Mutating a nanobody against a Sphingopyxis adhesin E-like protein

The target is a surface-adhesin protein E-like domain-containing protein from Sphingopyxis sp. YR583: MKLMLLAAAAVALVPSAASAREWVVIGNDEHGWRWQMDRQADRLEGDHVYVWARSDLPPGATKVYSPSNWYFKIDCRHGTIRALRMIVYDKASGRQLEERSNPDDVGGADMAEPKSGSIHETIVGHRCYNPDF

The starting binder is a nanobody, numbered sequentially rather than by an antibody scheme: QVQLVESGGGSVQAGGSLRLSCAASGVISDIYIMGWFRQAPGKQREFVAAISPKYGDTYYADSVKGRFTITRDNAKNTMYLQMDSLKPEDTAVYYCNALVLTPRLTFESYWGQGTQVTVSS

Modelled complex:
């Protein structure tokens, strides 16, 4: 993973030290994929919070699974969210298989309210509206 | 931008087998997950099986594990659901679903028209 986001995180107000990420299971999507969210925000900037989440198949899947990591930008004032990156890994080796990015994140024009009942709504809820998260 | 056409439904006695097909057309290179759902009369639609076309990962609902097998033929852009050891409770309309990952990294869901599966005792 290219860490230019983190090098540019010279804007980070507190060093996000090399502490291990704390992945919290937050639910399943409609296709049965299990989602987890990093308890710590990666970056805070004004009204925007940036978080990592990941998805994989639930236990008992019948085939080796290729998990994906997702980087979200969340606007807690308006309750909106946008994916900035998705990275797919080979579960067995940890090798990155694919990365997609949305480079026109500047300005937040593509922020949208999550669909009701979606995992995105759950992510916004935990990050923005759960003080113990 | 994705069209899905199911086929292979029909009537069969309990213990029998059927194979459903779902042919995808249109902008299919962005399909992230394909799956099967089913809906019996008076019930909510329920998940049956899913496959990641690119990586081959599969997942099954507990009620069908060991009896149903999802596969994909990438050359034909067609997903299959092999249904063995069918039971009357498998009677439903079966829907093909495709989840497309857009360039904005959002998901768009597309559905086929459905195909009836009837399992008589």
């Amino acid at each position: 993973m290219k860490l230019m986001l983190l090098a540019a995180a010279a804007v980070a107000l507190v060093p996000s030290a090399a502490s291990a990420r704390e992945w919290v299971v937050i639910g399943n999507d409609e296709h049965g994929w299990r989602w987890q969210m990093d308890r710590q925000a990666d970056r805070l900037e004004g009204d925007h919070v940036y978080v990592w989440a990941r998805s994989d198949l639930p236990p008992g899947a019948t085939k080796v699974y290729s998990p994906s990591n997702w980087y979200f930008k969340i606007d807690c004032r308006h309750g909106t969210i946008r994916a900035l990156r998705m990275i797919v890994y080979d579960k067995a080796s940890g090798r990155q298989l694919e990365e997609r990015s949305n480079p026109d994140d500047v300005g937040g024009a593509d922020m949208a309210e999550p669909k009701s009942g979606s995992i995105h709504e759950t992510i916004v809820g935990h990050r923005c509206y759960n003080p113990d998260f | 931008q994705v069209q899905l056409v199911e086929s292979g439904g029909g009537s069969v006695q309990a213990g029998g087998s059927l194979r459903l097909s779902c042919a995808a057309s249109g902008v299919i290179s962005d399909i992230y997950i394909m799956g099967w759902f089913r809906q019996a009369p008076g019930k909510q639609r329920e998940f049956v099986a899913a496959i990641s076309p690119k990586y081959g990962d599969t997942y099954y609902a507990d009620s069908v594990k060991g009896r149903f097998t999802i596969t994909r033929d990438n050359a034909k852009n067609t997903m299959y659901l092999q249904m063995d050891s069918l039971k009357p409770e498998d009677t439903a309309v079966y829907y093909c679903n495709a989840l497309v990952l857009t360039p904005r990294l959002t998901f768009e869901s597309y559905w086929g028209q459905g195909t009836q599966v009837t399992v008589s005792s």

The target site combines strands bearing Trp33, Trp70, Ala83 to Val88 and Leu97 to Asn102 with loops around His31, Leu57 to Tyr65, and Asp110. The nanobody meets it with all three CDRs, while its framework Phe37 and Phe47 rest against target His31. Every structure and outcome here is computed, and none comes from an assay. Each round mutates the binder's best version so far, the parent, and is judged against it.

1. p.Leu105Trp scores far below the parent. Binder Leu105, in CDR3, nestles among target Ala83, Leu84, Arg85, Arg100, Ser101 and Asn102, whereas the tryptophan variant has no reliable pose. The spot probably suits leucine's size and shape closely.

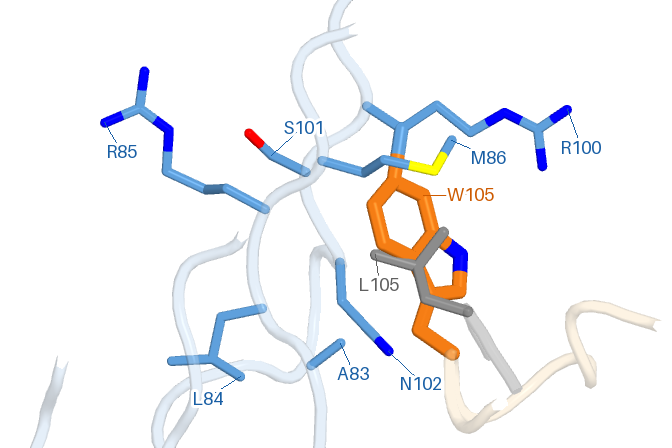
p.Leu105Trp near target Ala83 to Met86 and Arg100 to Asn102, with the old side chain gray, the new one orange and target residues blue. These views use one predicted model apiece and draw its polar contacts as dashes; only those that persist from model to model count as bonds in the text.

2. p.Tyr55Asn/p.Leu101Ile is expected to hurt badly. In the parent, CDR2 Tyr55 lies against target Ser66, Val88 and Leu97 and hydrogen-bonds to Glu98, while CDR3 Leu101 contacts target Trp70 and Arg100. The variant cannot be placed with confidence, and either mutation could be responsible.

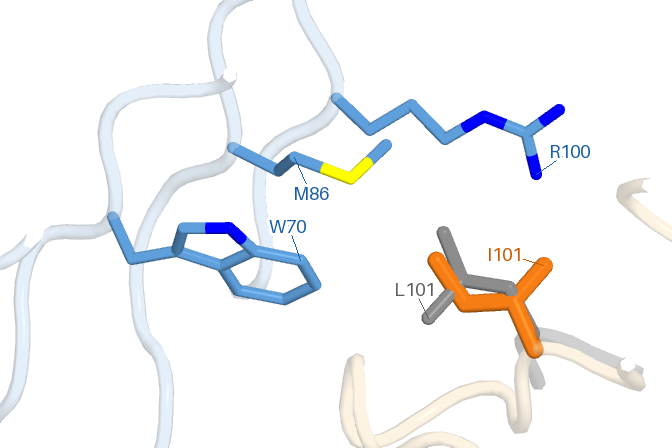
p.Leu101Ile with target Trp70, Met86 and Arg100.

3. p.Lys54Tyr scores below the parent. This CDR2 lysine forms a salt bridge with target Glu98, which tyrosine merely leans against. A new contact between binder Phe107 and target Trp33 apparently cannot make up for the lost charge pair.

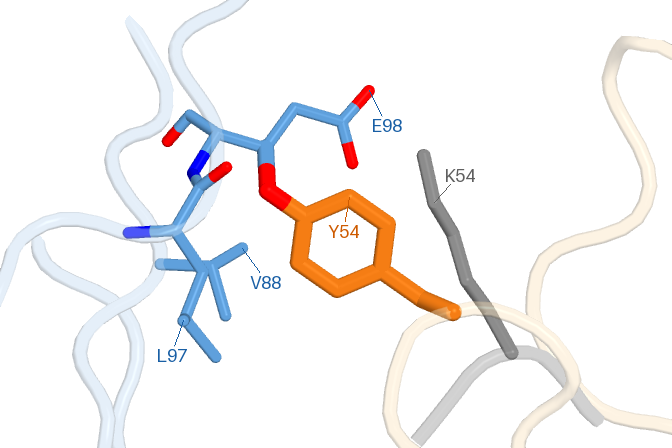
p.Lys54Tyr with target Val88, Leu97 and Glu98.

4. With p.Tyr32Arg/p.Leu105Phe, the design scores far lower. No dependable pose emerges. The pair removes CDR1 Tyr32, which hydrogen-bonds to target Ser68 and touches Met86, and again puts a ring in place of binder Leu105. That echoes round 1, but the effects cannot be separated.

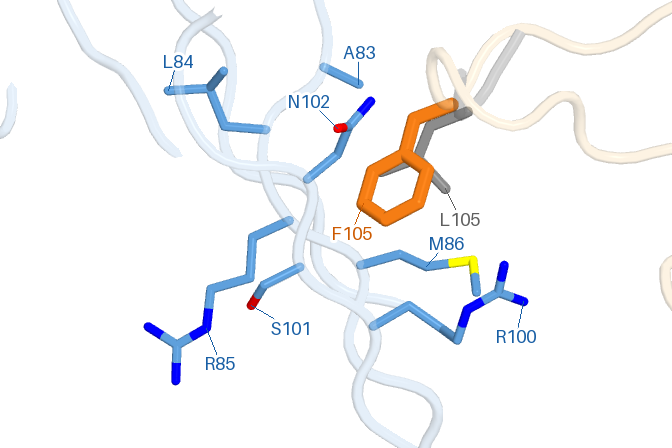
p.Leu105Phe with target Ala83 to Met86 and Arg100 to Asn102.

5. p.Asp30Ile/p.Leu101Lys also falls far below the parent. CDR1 Asp30 only grazes target Arg100, while binder Leu101 sits against it and Trp70. Lysine could bring repulsion there, though with two changes and no trustworthy pose this is conjecture.

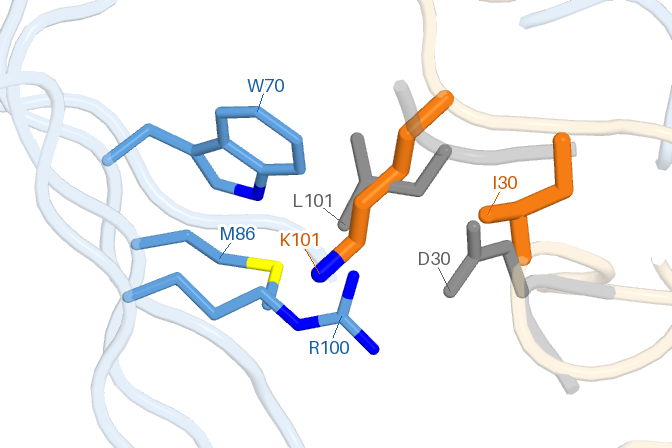
p.Asp30Ile/p.Leu101Lys overlaid on the parent's pose, with target Trp70, Met86 and Arg100.

6. p.Leu99Asn scores about level with the parent, which stays. This CDR3 position exchanges a nonpolar contact with target His31 for a hydrogen bond to it. Histidine can serve either kind of partner, which may explain the even trade.

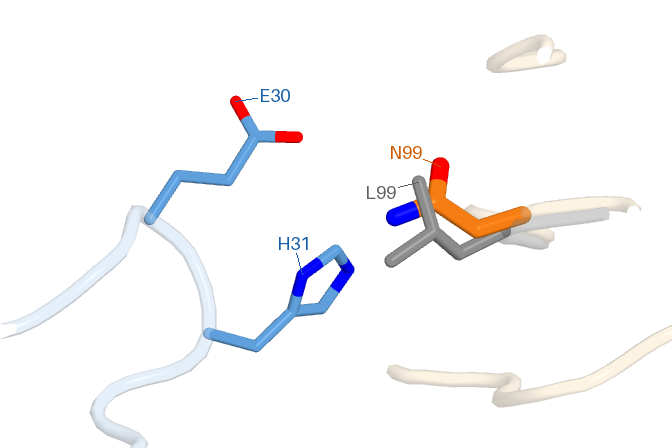
p.Leu99Asn with target Glu30 and His31.

7. p.Tyr59Trp is expected to help, and becomes the parent. In CDR2, tyrosine lies against target Gly32, Leu57 and Pro58. Tryptophan keeps the last two, reaches target Trp33 and hydrogen-bonds to the backbone of His31. The indole seems to suit a nonpolar patch with a backbone partner at its edge.

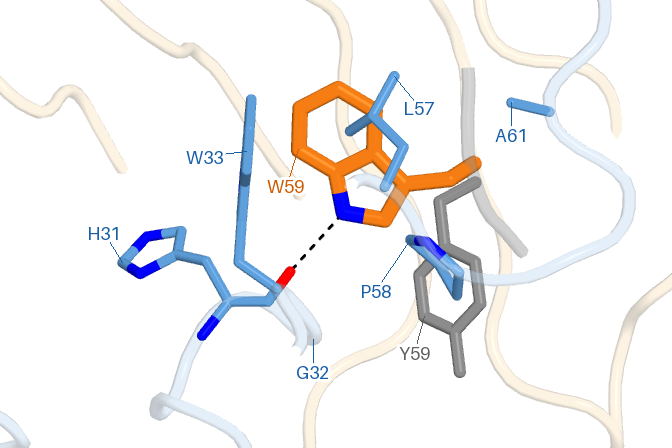
p.Tyr59Trp with target His31, Trp33, Leu57 and Pro58.

8. p.Tyr55Ile scores below the parent. Isoleucine gives up tyrosine's contacts with target Val88 and Leu97 and its hydrogen bond to Glu98, and only brushes Lys63. Binder Gly56, Tyr60 and Lys65 gain contacts along the target's Gly60 to Lys63 loop, but these apparently do not replace the ring's reach and hydroxyl.

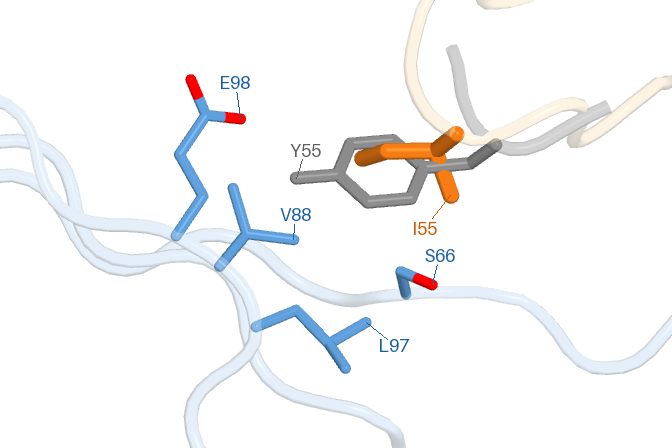
p.Tyr55Ile with target Ser66, Val88, Leu97 and Glu98.

9. p.Asp30Glu/p.Ser52Asn scores above the parent and is carried forward. Binder position 30 has no steady contact before or after. In CDR2, Asn52 meets target Tyr65, where serine had no lasting partner. Binder Tyr55 also gains Tyr65, while binder Asp57 gains target Lys63 and a hydrogen bond to the Val64 backbone. This suggests a better-seated CDR2, although neither mutation is tested alone.

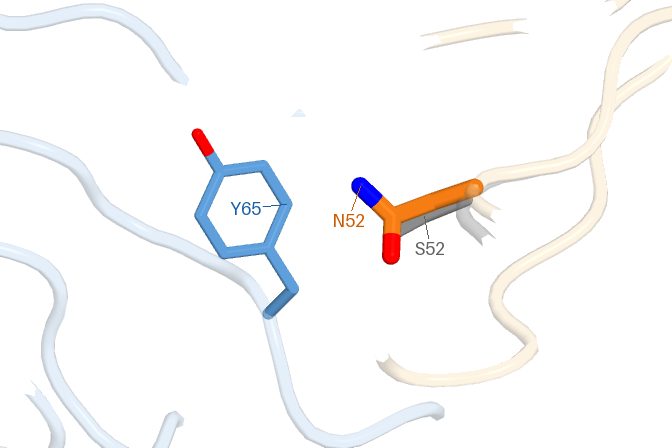
p.Ser52Asn with target Tyr65.

10. p.Trp59Tyr/p.Ser109Asp is predicted to hurt greatly. The restored tyrosine touches target Val64 in place of tryptophan's partners. CDR3 Asp109 gains a hydrogen bond to target His31, but both framework phenylalanines lose that histidine, and binder Asp57 loses its bond to Val64. This round cannot apportion the blame.

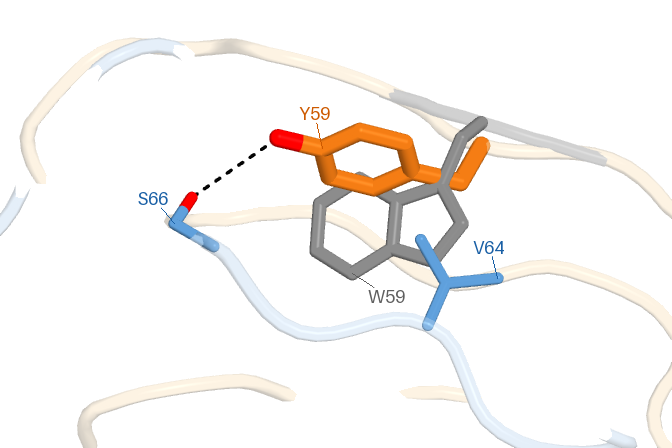
p.Trp59Tyr with target Val64 and Ser66, the old binder laid onto the new pose.

11. p.Trp59Tyr alone scores far below the parent. The pose shifts, taking tyrosine to target Val64 and Tyr65. Binder Phe37 and Phe47 again leave target His31, binder Tyr55 loses Tyr65, and binder Glu30 nears the like-charged target Glu98. The reversal costs more than round 7 gained, so this parent may depend more heavily on the indole for its placement.

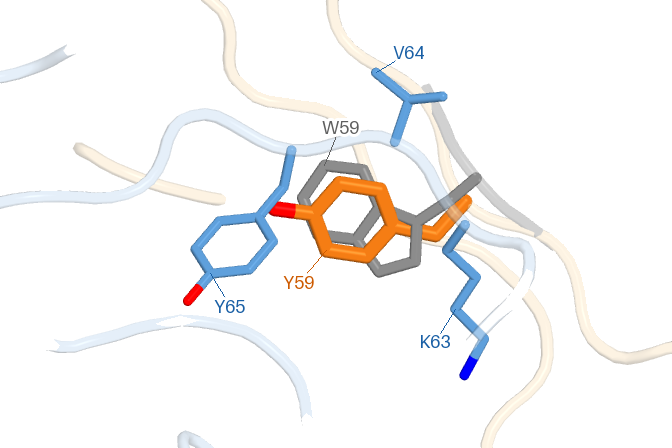
p.Trp59Tyr with target Lys63, Val64 and Tyr65, the old binder laid onto the new pose.

12. For p.Tyr55Leu/p.Trp59Met, the prediction is a large loss. Leucine keeps only target Tyr65 among tyrosine's partners, and methionine trades tryptophan's contacts for a glancing touch on target Ala61 and Thr62. The pose moves and the framework releases target His31, while binder Leu99 and Phe107 pick up target Trp33 and Met86 respectively. Both positions have already fared worse when changed singly, so both may contribute.

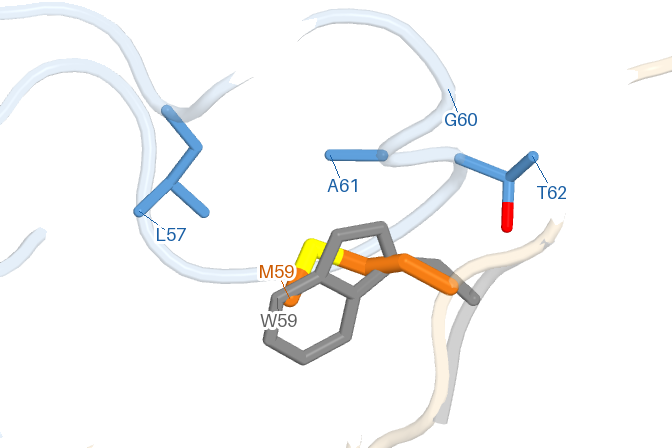
p.Trp59Met with target Leu57, Gly60, Ala61 and Thr62, the old binder laid onto the new pose.

13. p.Leu101Asp/p.Arg104Tyr scores far lower. In CDR3, Asp101 makes a salt bridge with target Arg100 but loses Trp70. Tyr104 keeps a backbone hydrogen bond to target Asn102 and rests against it and Pro103, but forfeits arginine's salt bridge with Asp110. Binder Tyr55 also loses target Val88. The new charge pair does not appear to cover the combined losses.

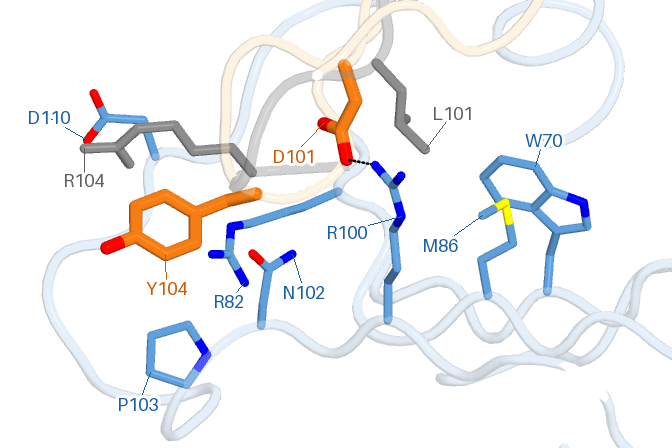
p.Leu101Asp/p.Arg104Tyr with target Trp70, Arg100, Asn102, Pro103 and Asp110.

14. p.Ser109Asp by itself is expected to hurt. Serine has no steady contact, whereas aspartate hydrogen-bonds to target His31 but sits close to target Glu30. Binder Arg104 also fits less closely against target Asp110. Repulsion between the acids plausibly outweighs the added bond.

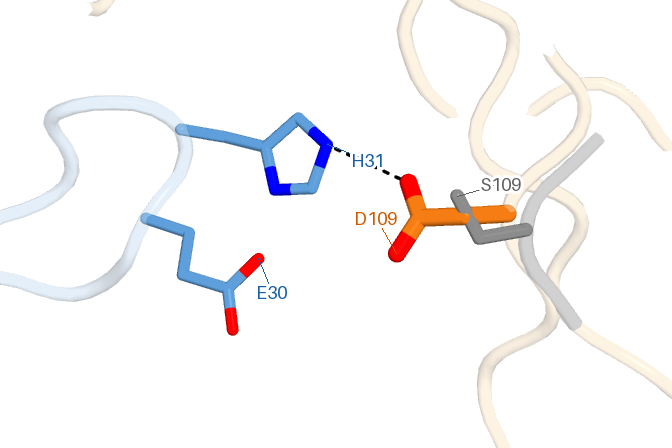
p.Ser109Asp with target Glu30 and His31.

15. p.Glu30Asn/p.Lys54Arg makes no appreciable difference and is not kept. Binder position 30 still lacks a steady partner, and arginine preserves the salt bridge to target Glu98, though binder Asp57 loses touch with target Lys63. Taken with round 3, this suggests that positive charge is what matters at binder position 54.

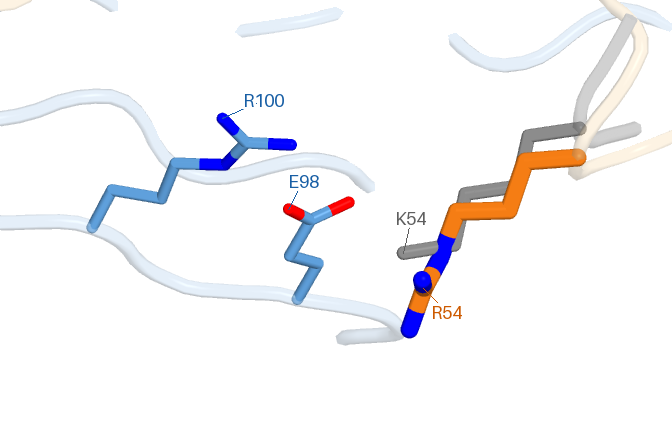
p.Lys54Arg with target Glu98 and Arg100.

16. p.Leu105Lys scores far below the parent. Leucine's cluster of contacts gives way to an uncertain pose. A site that fits leucine closely would suit a long, charged chain no better than a ring, and target Arg85 and Arg100 may add repulsion.

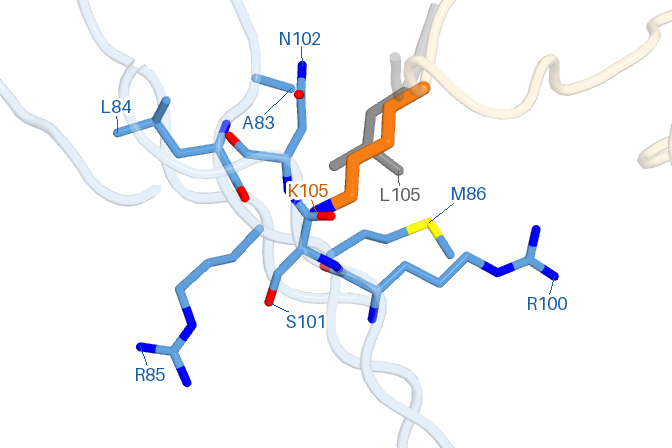
p.Leu105Lys overlaid on the parent's pose, with target Ala83 to Met86 and Arg100 to Asn102.

17. p.Ile28Thr leaves the prediction essentially unchanged, and the parent stands. Neither side chain at this CDR1 position holds a contact with the target. Binder Asp57 again loses target Lys63, at no evident cost.

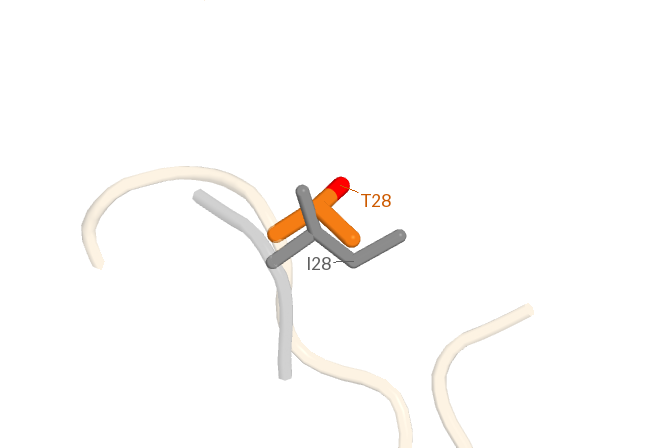
p.Ile28Thr, with no target residue near enough to draw.

18. p.Gly56Ala scores below the parent. Neither residue steadily contacts the target, so direct contacts do not explain this. Elsewhere, binder Phe47 loses target His31, binder Asp57 loses target Leu57, and binder Trp59 loses its hydrogen bond, while binder Phe107 gains target Trp33. Glycine may permit a CDR2 backbone shape that alanine resists.

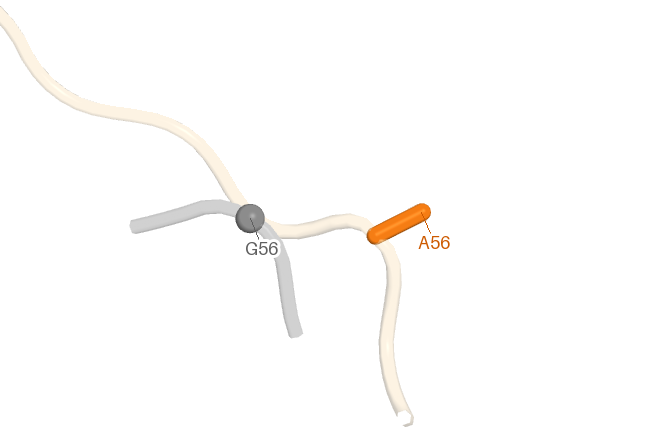
p.Gly56Ala, with no target residue near enough to draw.

The best design is the one from round 9, carrying p.Asp30Glu/p.Ser52Asn/p.Tyr59Trp. It scores far above the start, with a moderately confident predicted interface.

Its sequence is: QVQLVESGGGSVQAGGSLRLSCAASGVISEIYIMGWFRQAPGKQREFVAAINPKYGDTWYADSVKGRFTITRDNAKNTMYLQMDSLKPEDTAVYYCNALVLTPRLTFESYWGQGTQVTVSS

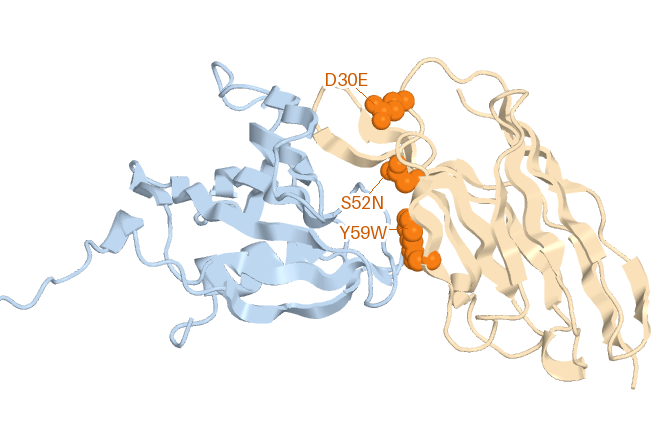
The final complex, with the target pale blue, the binder pale orange and side chains that differ from the start as orange spheres.

Against this target, the predictions favor a binder whose CDR2 presents tryptophan at 59 to target His31, Trp33, Leu57 and Pro58, and tyrosine at 55 to target Val88, Leu97 and Glu98. They also favor a positive charge at 54 facing Glu98, glycine at 56, and Asn52 beside target Tyr65, though that asparagine is supported only together with binder Glu30. Binder Phe37 and Phe47 are best kept against target His31, since each design that loses either contact scores lower.

In CDR3, the predictions favor leucine at 105, seated between the target's strands. Binder Leu101 against target Trp70 and binder Arg104 paired with target Asp110 also look worth keeping, although they change only in double mutants. Binder positions 28 and 99 tolerate the polar replacements tried. The changes to avoid are a bulky or positive residue at 105, smaller side chains at 55 or 59, and an acid at 109 beside target Glu30.